# Designing a minibinder against a DUF4268 domain

The target was a DUF4268 domain-containing protein from Crocinitomicaceae, and the starting design was a 67-residue helical minibinder.

Target sequence: MLSKEEKKNLRIEFWNKLEKQLENITNPHGSKVKWMNYNTSVKHLYFRMEADEEGARLCIDLQFPDDGIRSLYWEQFLEFNNILTEKFKDLIWIESFEHTNGKTVSRISVSKDGCHLWNRDDWDKMHLFLKINFKKLDEFWTEFGEVFVNLK

Starting design: DSDYTDEEIEAMIKQLFEEAREIFKQAKNSGDIPAAREQLRQIFRRIARLILILRYRRRRRRKLRSQ

A model of the two together, with the target as the first chain:
């Protein structure tokens, strides 16, 4: 059983190694991207990576405080479902859940199962999965992100 | 969509962005966001359709050029 400190150190190392792999990858215009803290330019709309004992996930998180506004952005993503399914295999659409931070979230995600954050032998395939899919998401956002109006 | 040039569609999208921001600003100031939601939904839907028209036209031009 890994200690709390060992798990903390593995988590830090996992993300640091991914960050180094991503640092030279630019967007379609050749510009630098902050992959570890992605700027969507839309407040309450986030692109997040997750890794744990169940696998790795790339997520589009809608955290708008007003449920009606969150629903508007959810519906906007649904307008692009065909384009999204061209880029991503097996998207998971969760219209509403309560995140551990207490906020209600709508989430669209892709996942890689059968890999494990505490198993270093799984890291290469988890990193590859995240890297490939985040590059695809950045391509989508570069082409269509302006459709998601920043209301504030 | 066949009635408008790409430049006209881009201008329409800009105008719709501005309209959506103004509607939300007024609704936030008045505290009546539910009343504005339907207007915002219609604007969002129209923006999406206009951008998809531009995408279709761009992809069609690329296909013809690659022949």

All structures and binding calls here came from prediction rather than measurement. Among the residues discussed, those numbered below 60 are the binder's, and those from 66 upward are the target's.

The binder's second helix lay along the target, with R37, L40 and R41 near G68, L72 and E75. In the middle, F44 nestled among L72, Y73, Q76, V149 and L151. Farther along, I47, A48, I51 and L52 covered a hydrophobic patch of F80, F144 and V147, while R55 and R58 paired with E143. From the first helix, F17 rested on E146 and V149, and F24 on I69 and L151.

## 1. R37G/R41I

Binding-wise, the R37G/R41I variant was predicted to be impaired. In the second helix, R37 had rested on target G68, while R41 lay against L72 and formed a salt bridge with E75. No reliable pose emerged, but isoleucine cannot supply that charge, and glycine tends to destabilize helices.

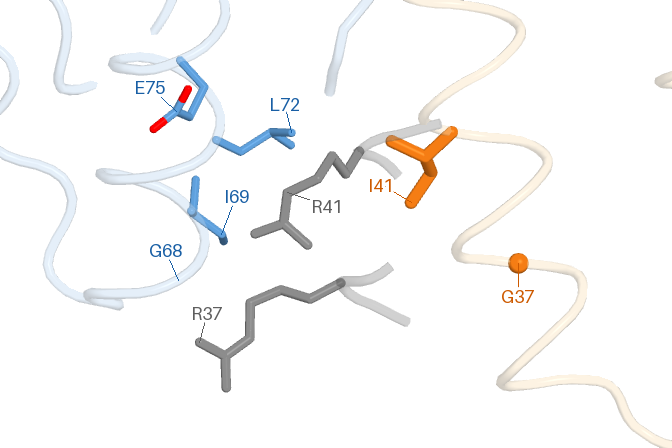
R41I and R37G near G68, I69, L72 and E75, with old side chains gray, new ones orange and target residues blue. The close-ups each come from a single predicted structure, whose polar contacts are dashed; the text follows the consensus of the predictions, so the two can differ.

## 2. I33L/I51A

I33L/I51A likely made a much tighter binder than the starting design. At one end of the second helix, L33 left target I69 and only grazed D66. Farther along, A51 gave up the isoleucine's packing on F144, E146 and V147, while F17 gained V147. Less bulk may have let the helix settle better, though neither substitution was tested alone. Both entered the current lead.

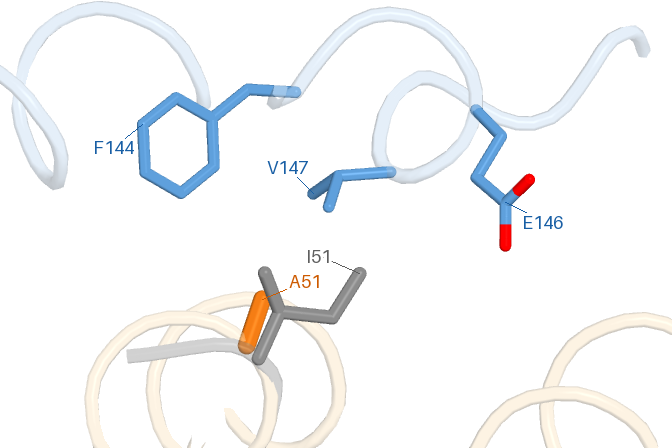
I51A beside target F144, E146 and V147.

## 3. K14Q/K28Y/F44Q

Against the target, the K14Q/K28Y/F44Q form performed far worse than the current lead in prediction. Position 14 made no lasting contact either way, and Y28 newly hydrogen-bonded to target D66. Q44 bonded to the L72 backbone but lost most of the phenylalanine's central packing, a plausible cost. The pose also shifted, pulling F17 off E146 and V149.

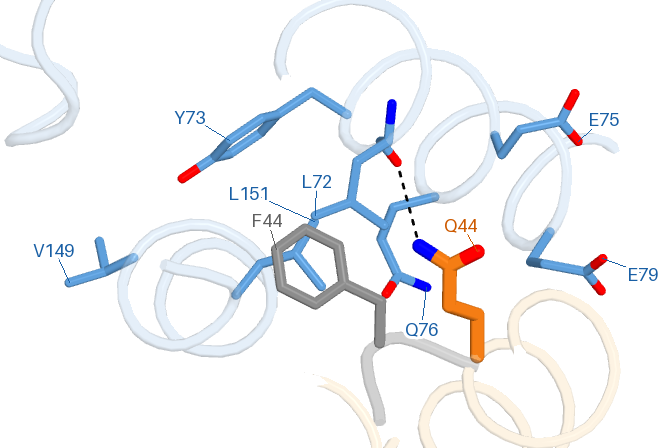
F44Q amid target L72, Y73, Q76, V149 and L151.

## 4. L33N/R45Y/A48M

Predicted binding of the L33N/R45Y/A48M variant was severely impaired. L33 had only brushed the target, but R45 had paired with E79, and A48 had fitted against E79 and F80. Tyrosine removed a charge and methionine may have crowded a close fit, although without a dependable pose the cause remained open.

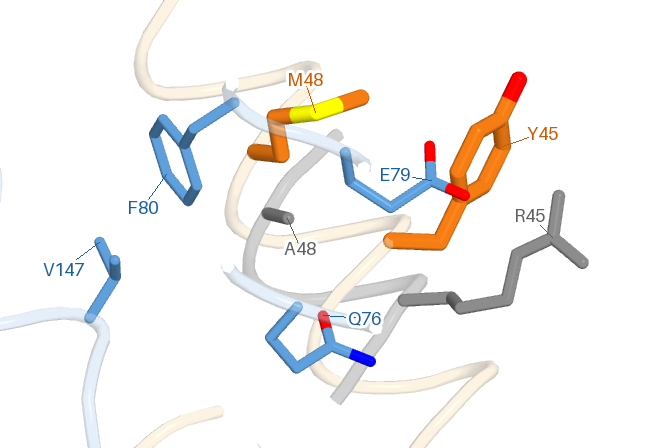
A48M and R45Y near target Q76, E79, F80 and V147.

## 5. K14Q/F44Q

K14Q/F44Q likely gave a far looser binder than the current lead. Q44 retained only target Q76, and R21 lost its hydrogen bond to the N150 backbone. K28Y was therefore not needed for a large drop. With position 14 off the interface, the missing aromatic ring was the likelier cause in this background.

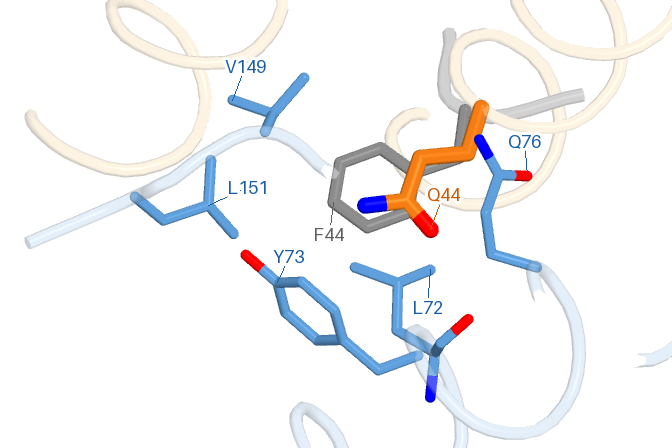
F44Q with target L72, Y73, Q76, V149 and L151.

## 6. F17Y/F24I/F44Q

The F17Y/F24I/F44Q form was computed to perform far worse than the current lead. These three phenylalanines had together covered much of the target's nonpolar surface, including I69, L72, V147 and L151. Changing them all probably disturbed too much packing, but the pose was too uncertain to apportion blame.

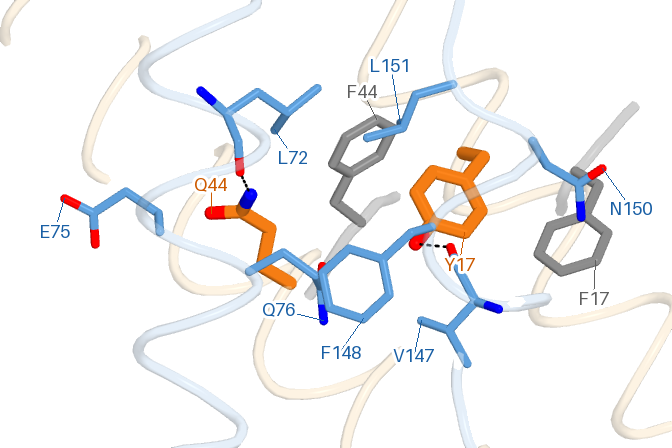
F44Q and F17Y near target L72, Q76, V147, N150 and L151.

## 7. A20N/F44Q/L52I

Binding of the A20N/F44Q/L52I variant was predicted to improve. This time Q44 hydrogen-bonded to target Q76 and the L72 backbone while still packing on L151. N20, in the first helix, lightly touched L72 and L151. I52 added F144 to the leucine's contacts with F80 and I83, and R59 gained a salt bridge with E143.

Glutamine at 44 thus appeared to depend on context, perhaps needing the adjacent asparagine or the altered packing at 52. All three substitutions were carried forward.

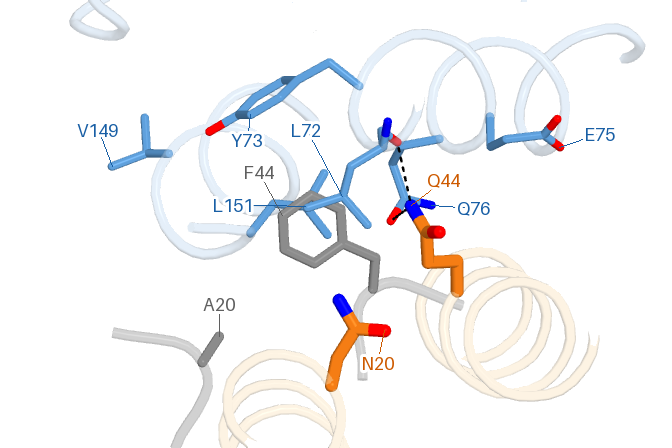
F44Q and A20N beside target L72, Y73, Q76 and L151.

## 8. A51R/I52V/R59E

A51R/I52V/R59E likely loosened binding greatly relative to the current lead. R51 formed a salt bridge with target E146, but placed a large, charged group on F144 and V147. The shorter V52 no longer reached F144, and E59 lost the pairing with E143. Any of these could have outweighed the new bridge.

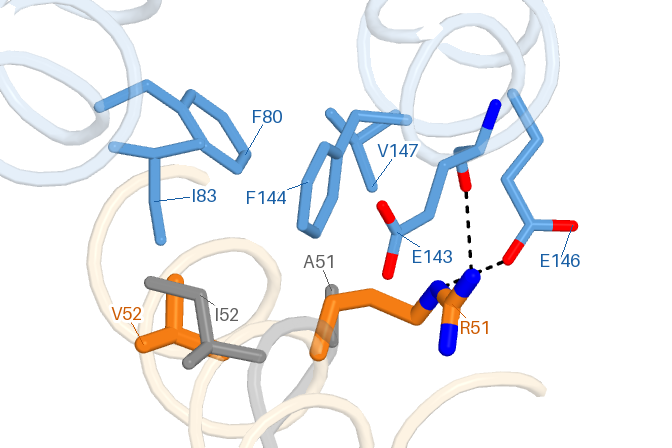
A51R and I52V against target F80, I83, F144, E146 and V147.

## 9. D6I/R55A

The D6I/R55A form performed better than the current lead in the model. Position 6, in the first helix, had no persistent target contact before or after. A55 surrendered a salt bridge with E143 but still packed on E143 and F144, and R37 gained a hydrogen bond to the G68 backbone. With R59 already serving E143, the arginine at 55 may have been unnecessary bulk. Both substitutions joined the current lead.

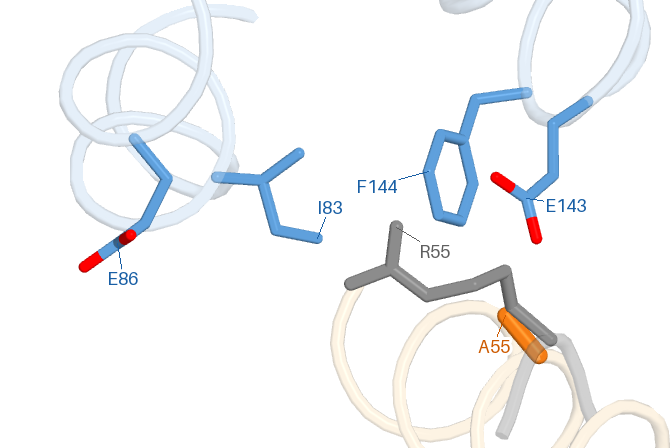
R55A near target I83, E86, E143 and F144.

## 10. F24Y/I47P

Binding-wise, the F24Y/I47P variant was predicted to be greatly impaired. Y24 kept target K152 but lost I69, P47 scarcely reached the V147 that isoleucine had covered, and N20 and R37 lost hydrogen bonds. Proline lacks the amide hydrogen a helix needs, making it a natural suspect in the middle of the main binding helix.

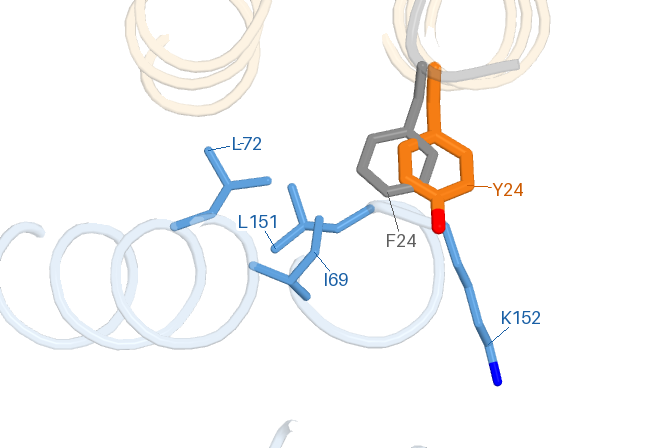
F24Y beside target I69, L72, L151 and K152.

## 11. R37H/R59K

R37H/R59K likely left the binder neither tighter nor looser than the current lead, and was not adopted. H37 still packed on target L72 but lost the arginine's bonds to G68, S71 and E75, while K59 no longer held E143. L40 gained contact with L72. These polar links at the ends of the interface were apparently dispensable here.

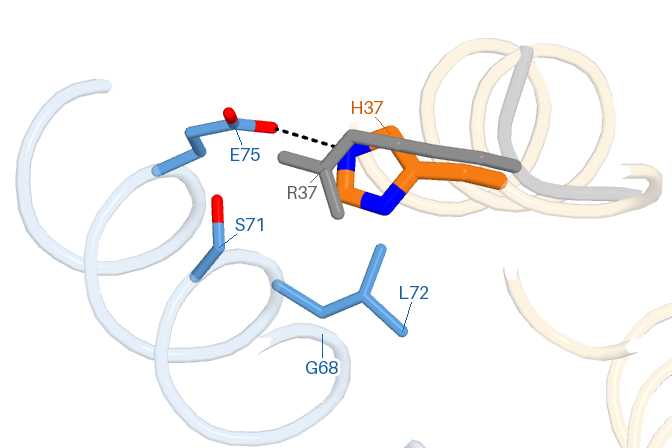
R37H near target G68, S71, L72 and E75.

## 12. R21Q/R37N/A51G

The R21Q/R37N/A51G form was predicted to fall far below the current lead. Q21 gained a hydrogen bond to the target's K152 backbone, but N37 hardly reached L72, and R41 lost Q76 and E79. G51 made the same faint contacts as alanine, though it may have weakened the helix. Since histidine had been tolerated at 37, losing that arginine's polar bonds seemed an insufficient explanation.

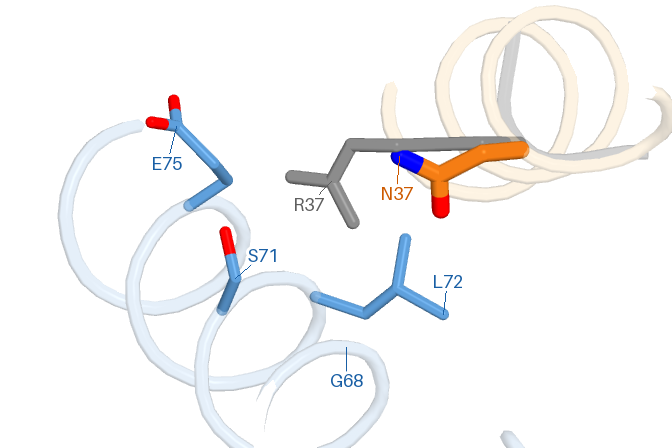
R37N near target G68, S71, L72 and E75.

## 13. N20D/R37M/I52V

Computed binding of the N20D/R37M/I52V variant was sharply impaired. D20 lost the hydrogen bond to the target's L151 backbone, plausibly because aspartate cannot donate one as asparagine can. M37 offered only packing on G68 and L72, while V52 kept F80 and I83. The central polar contacts also thinned, with R41 releasing Q76 and E79.

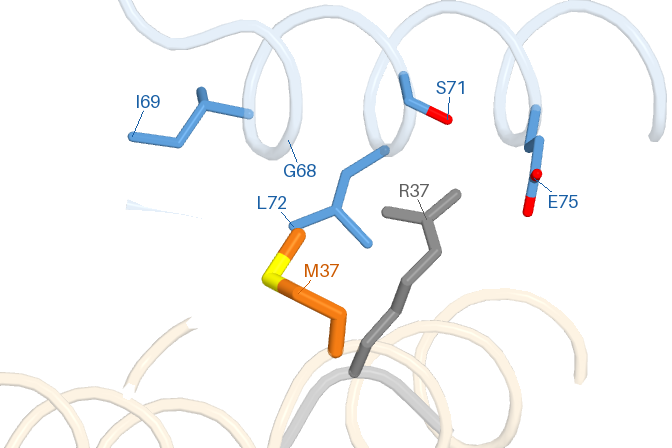
R37M beside target G68, I69, S71, L72 and E75.

## 14. L33S/R41Q

L33S/R41Q likely made a looser binder than the current lead. L33 by now packed on target I69, a contact that serine lost. R41 had bridged both E75 and E79, bonded to Q76 and lain against L72, whereas neutral Q41 managed only a hydrogen bond to E75. Both losses could have contributed.

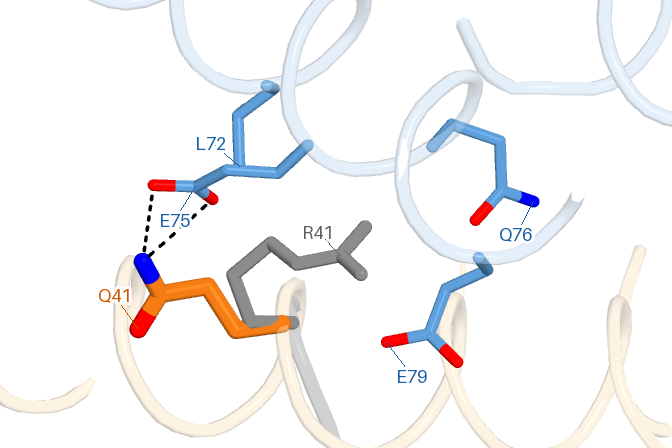
R41Q facing target L72, E75, Q76 and E79.

## 15. R41K/I47T

Against the target, the R41K/I47T form was expected to perform worse than the current lead. K41 kept the positive charge but merely packed on E75, suggesting that arginine's broad guanidinium group was better at engaging several partners. T47 still met V147, though with a smaller, more polar side chain that may also have cost something.

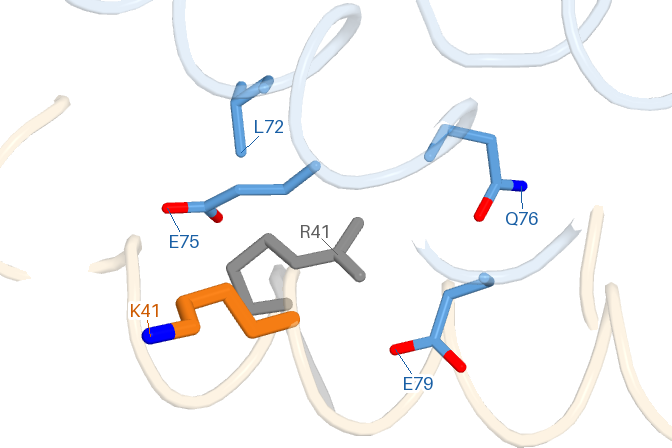
R41K facing target L72, E75, Q76 and E79.

## 16. F17L/A51T

The F17L/A51T variant was predicted to bind less well. In the first helix, L17 kept target N150 but lost the ring's contacts with E146 and V147. T51 packed on F144, yet its branched side chain may have hindered close approach. R41 again let go of Q76 and E79.

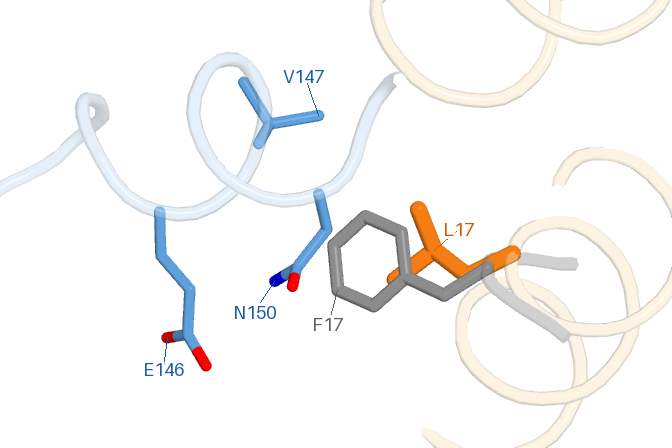
F17L near target E146, V147 and N150.

## 17. D1M/D32S

D1M/D32S likely left binding about level with the current lead, which was retained. Both positions lay in binder loops and had no lasting target contact in either form, consistent with the lack of effect.

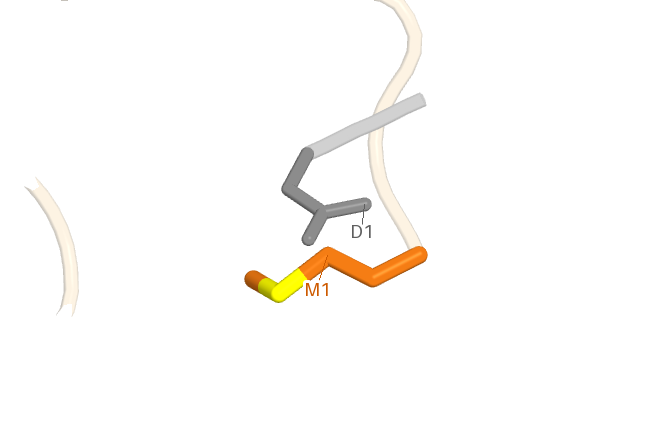
D1M, with the old binder overlaid on the new pose and no target residue close enough to draw.

## 18. F17S/L33Y/R59Q

The F17S/L33Y/R59Q form performed far worse than the current lead in prediction. S17 only skimmed target N150, Y33 traded I69 for G68 and L72, and Q59 lost E143. That salt bridge had been given up without evident cost in variant 11, so the missing ring at 17 or the bulk at 33 seemed more likely responsible.

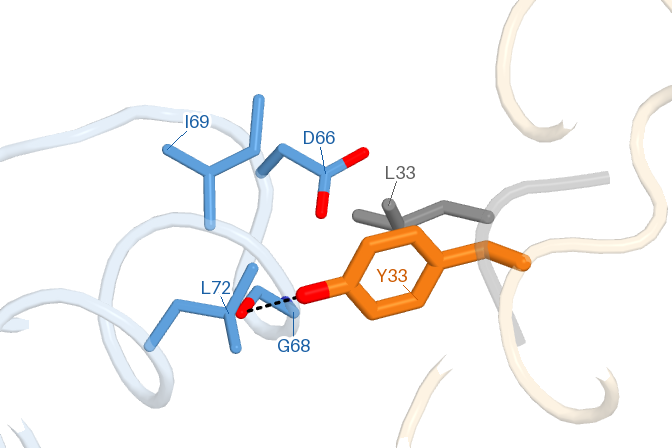
L33Y near target D66, G68, I69 and L72.

## 19. F17N/R37L/I52V

Binding-wise, the F17N/R37L/I52V variant was predicted to be heavily impaired. N17 kept only a faint contact with target E146, L37 packed on G68 and L72 without polar bonds, and V52 stayed on F80 and I83. N20 and R41 also lost polar contacts. The result again pointed toward F17, though I52V had likewise appeared only in variants with large drops.

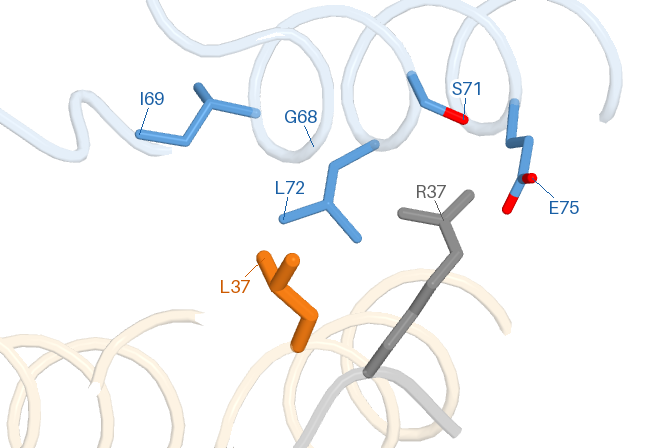
R37L beside target G68, I69, S71, L72 and E75.

## What this target wants from a binder

The best design was variant 9, carrying D6I/A20N/I33L/F44Q/I51A/L52I/R55A. It was predicted to bind far better than the start, with a confidently modelled interface.

Final design: DSDYTIEEIEAMIKQLFEENREIFKQAKNSGDLPAAREQLRQIQRRIARLAIILAYRRRRRRKLRSQ

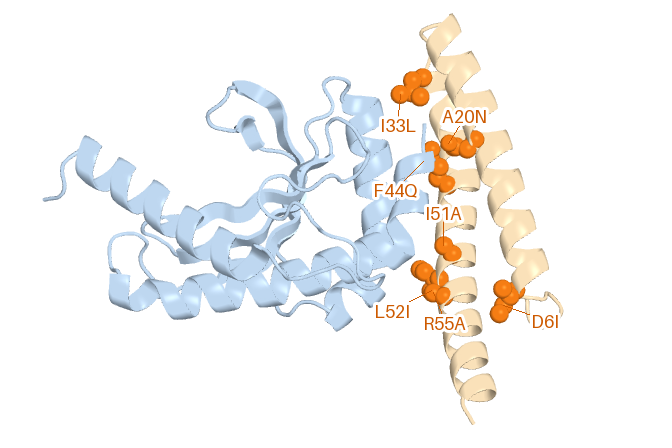
The final complex, with the target pale blue, the binder pale orange and side chains that differ from the start as orange spheres.

Because substitutions came in groups, the preferences at single positions are inferences. The predictions favored nonpolar coverage of the target's hydrophobic residues: F17 on V147, F24 and L33 on I69, I47 on V147, and I52 on F80 and I83. They favored alanine at 48, 51 and 55, where the helix passed close to F80 and F144.

In the polar center, the predictions favored arginine at 41, spanning target E75, Q76 and E79, with R45 and R49 also pairing with E79. Glutamine at 44 succeeded only alongside I52 and N20, whose amide bonded to the L151 backbone. The outlying salt bridges of R37 and R59 appeared less important.

The predictions argued against shrinking F17, replacing R41 even with lysine, putting an acid at 20 or valine at 52, enlarging 48 or 51, and placing glycine or proline in the second helix.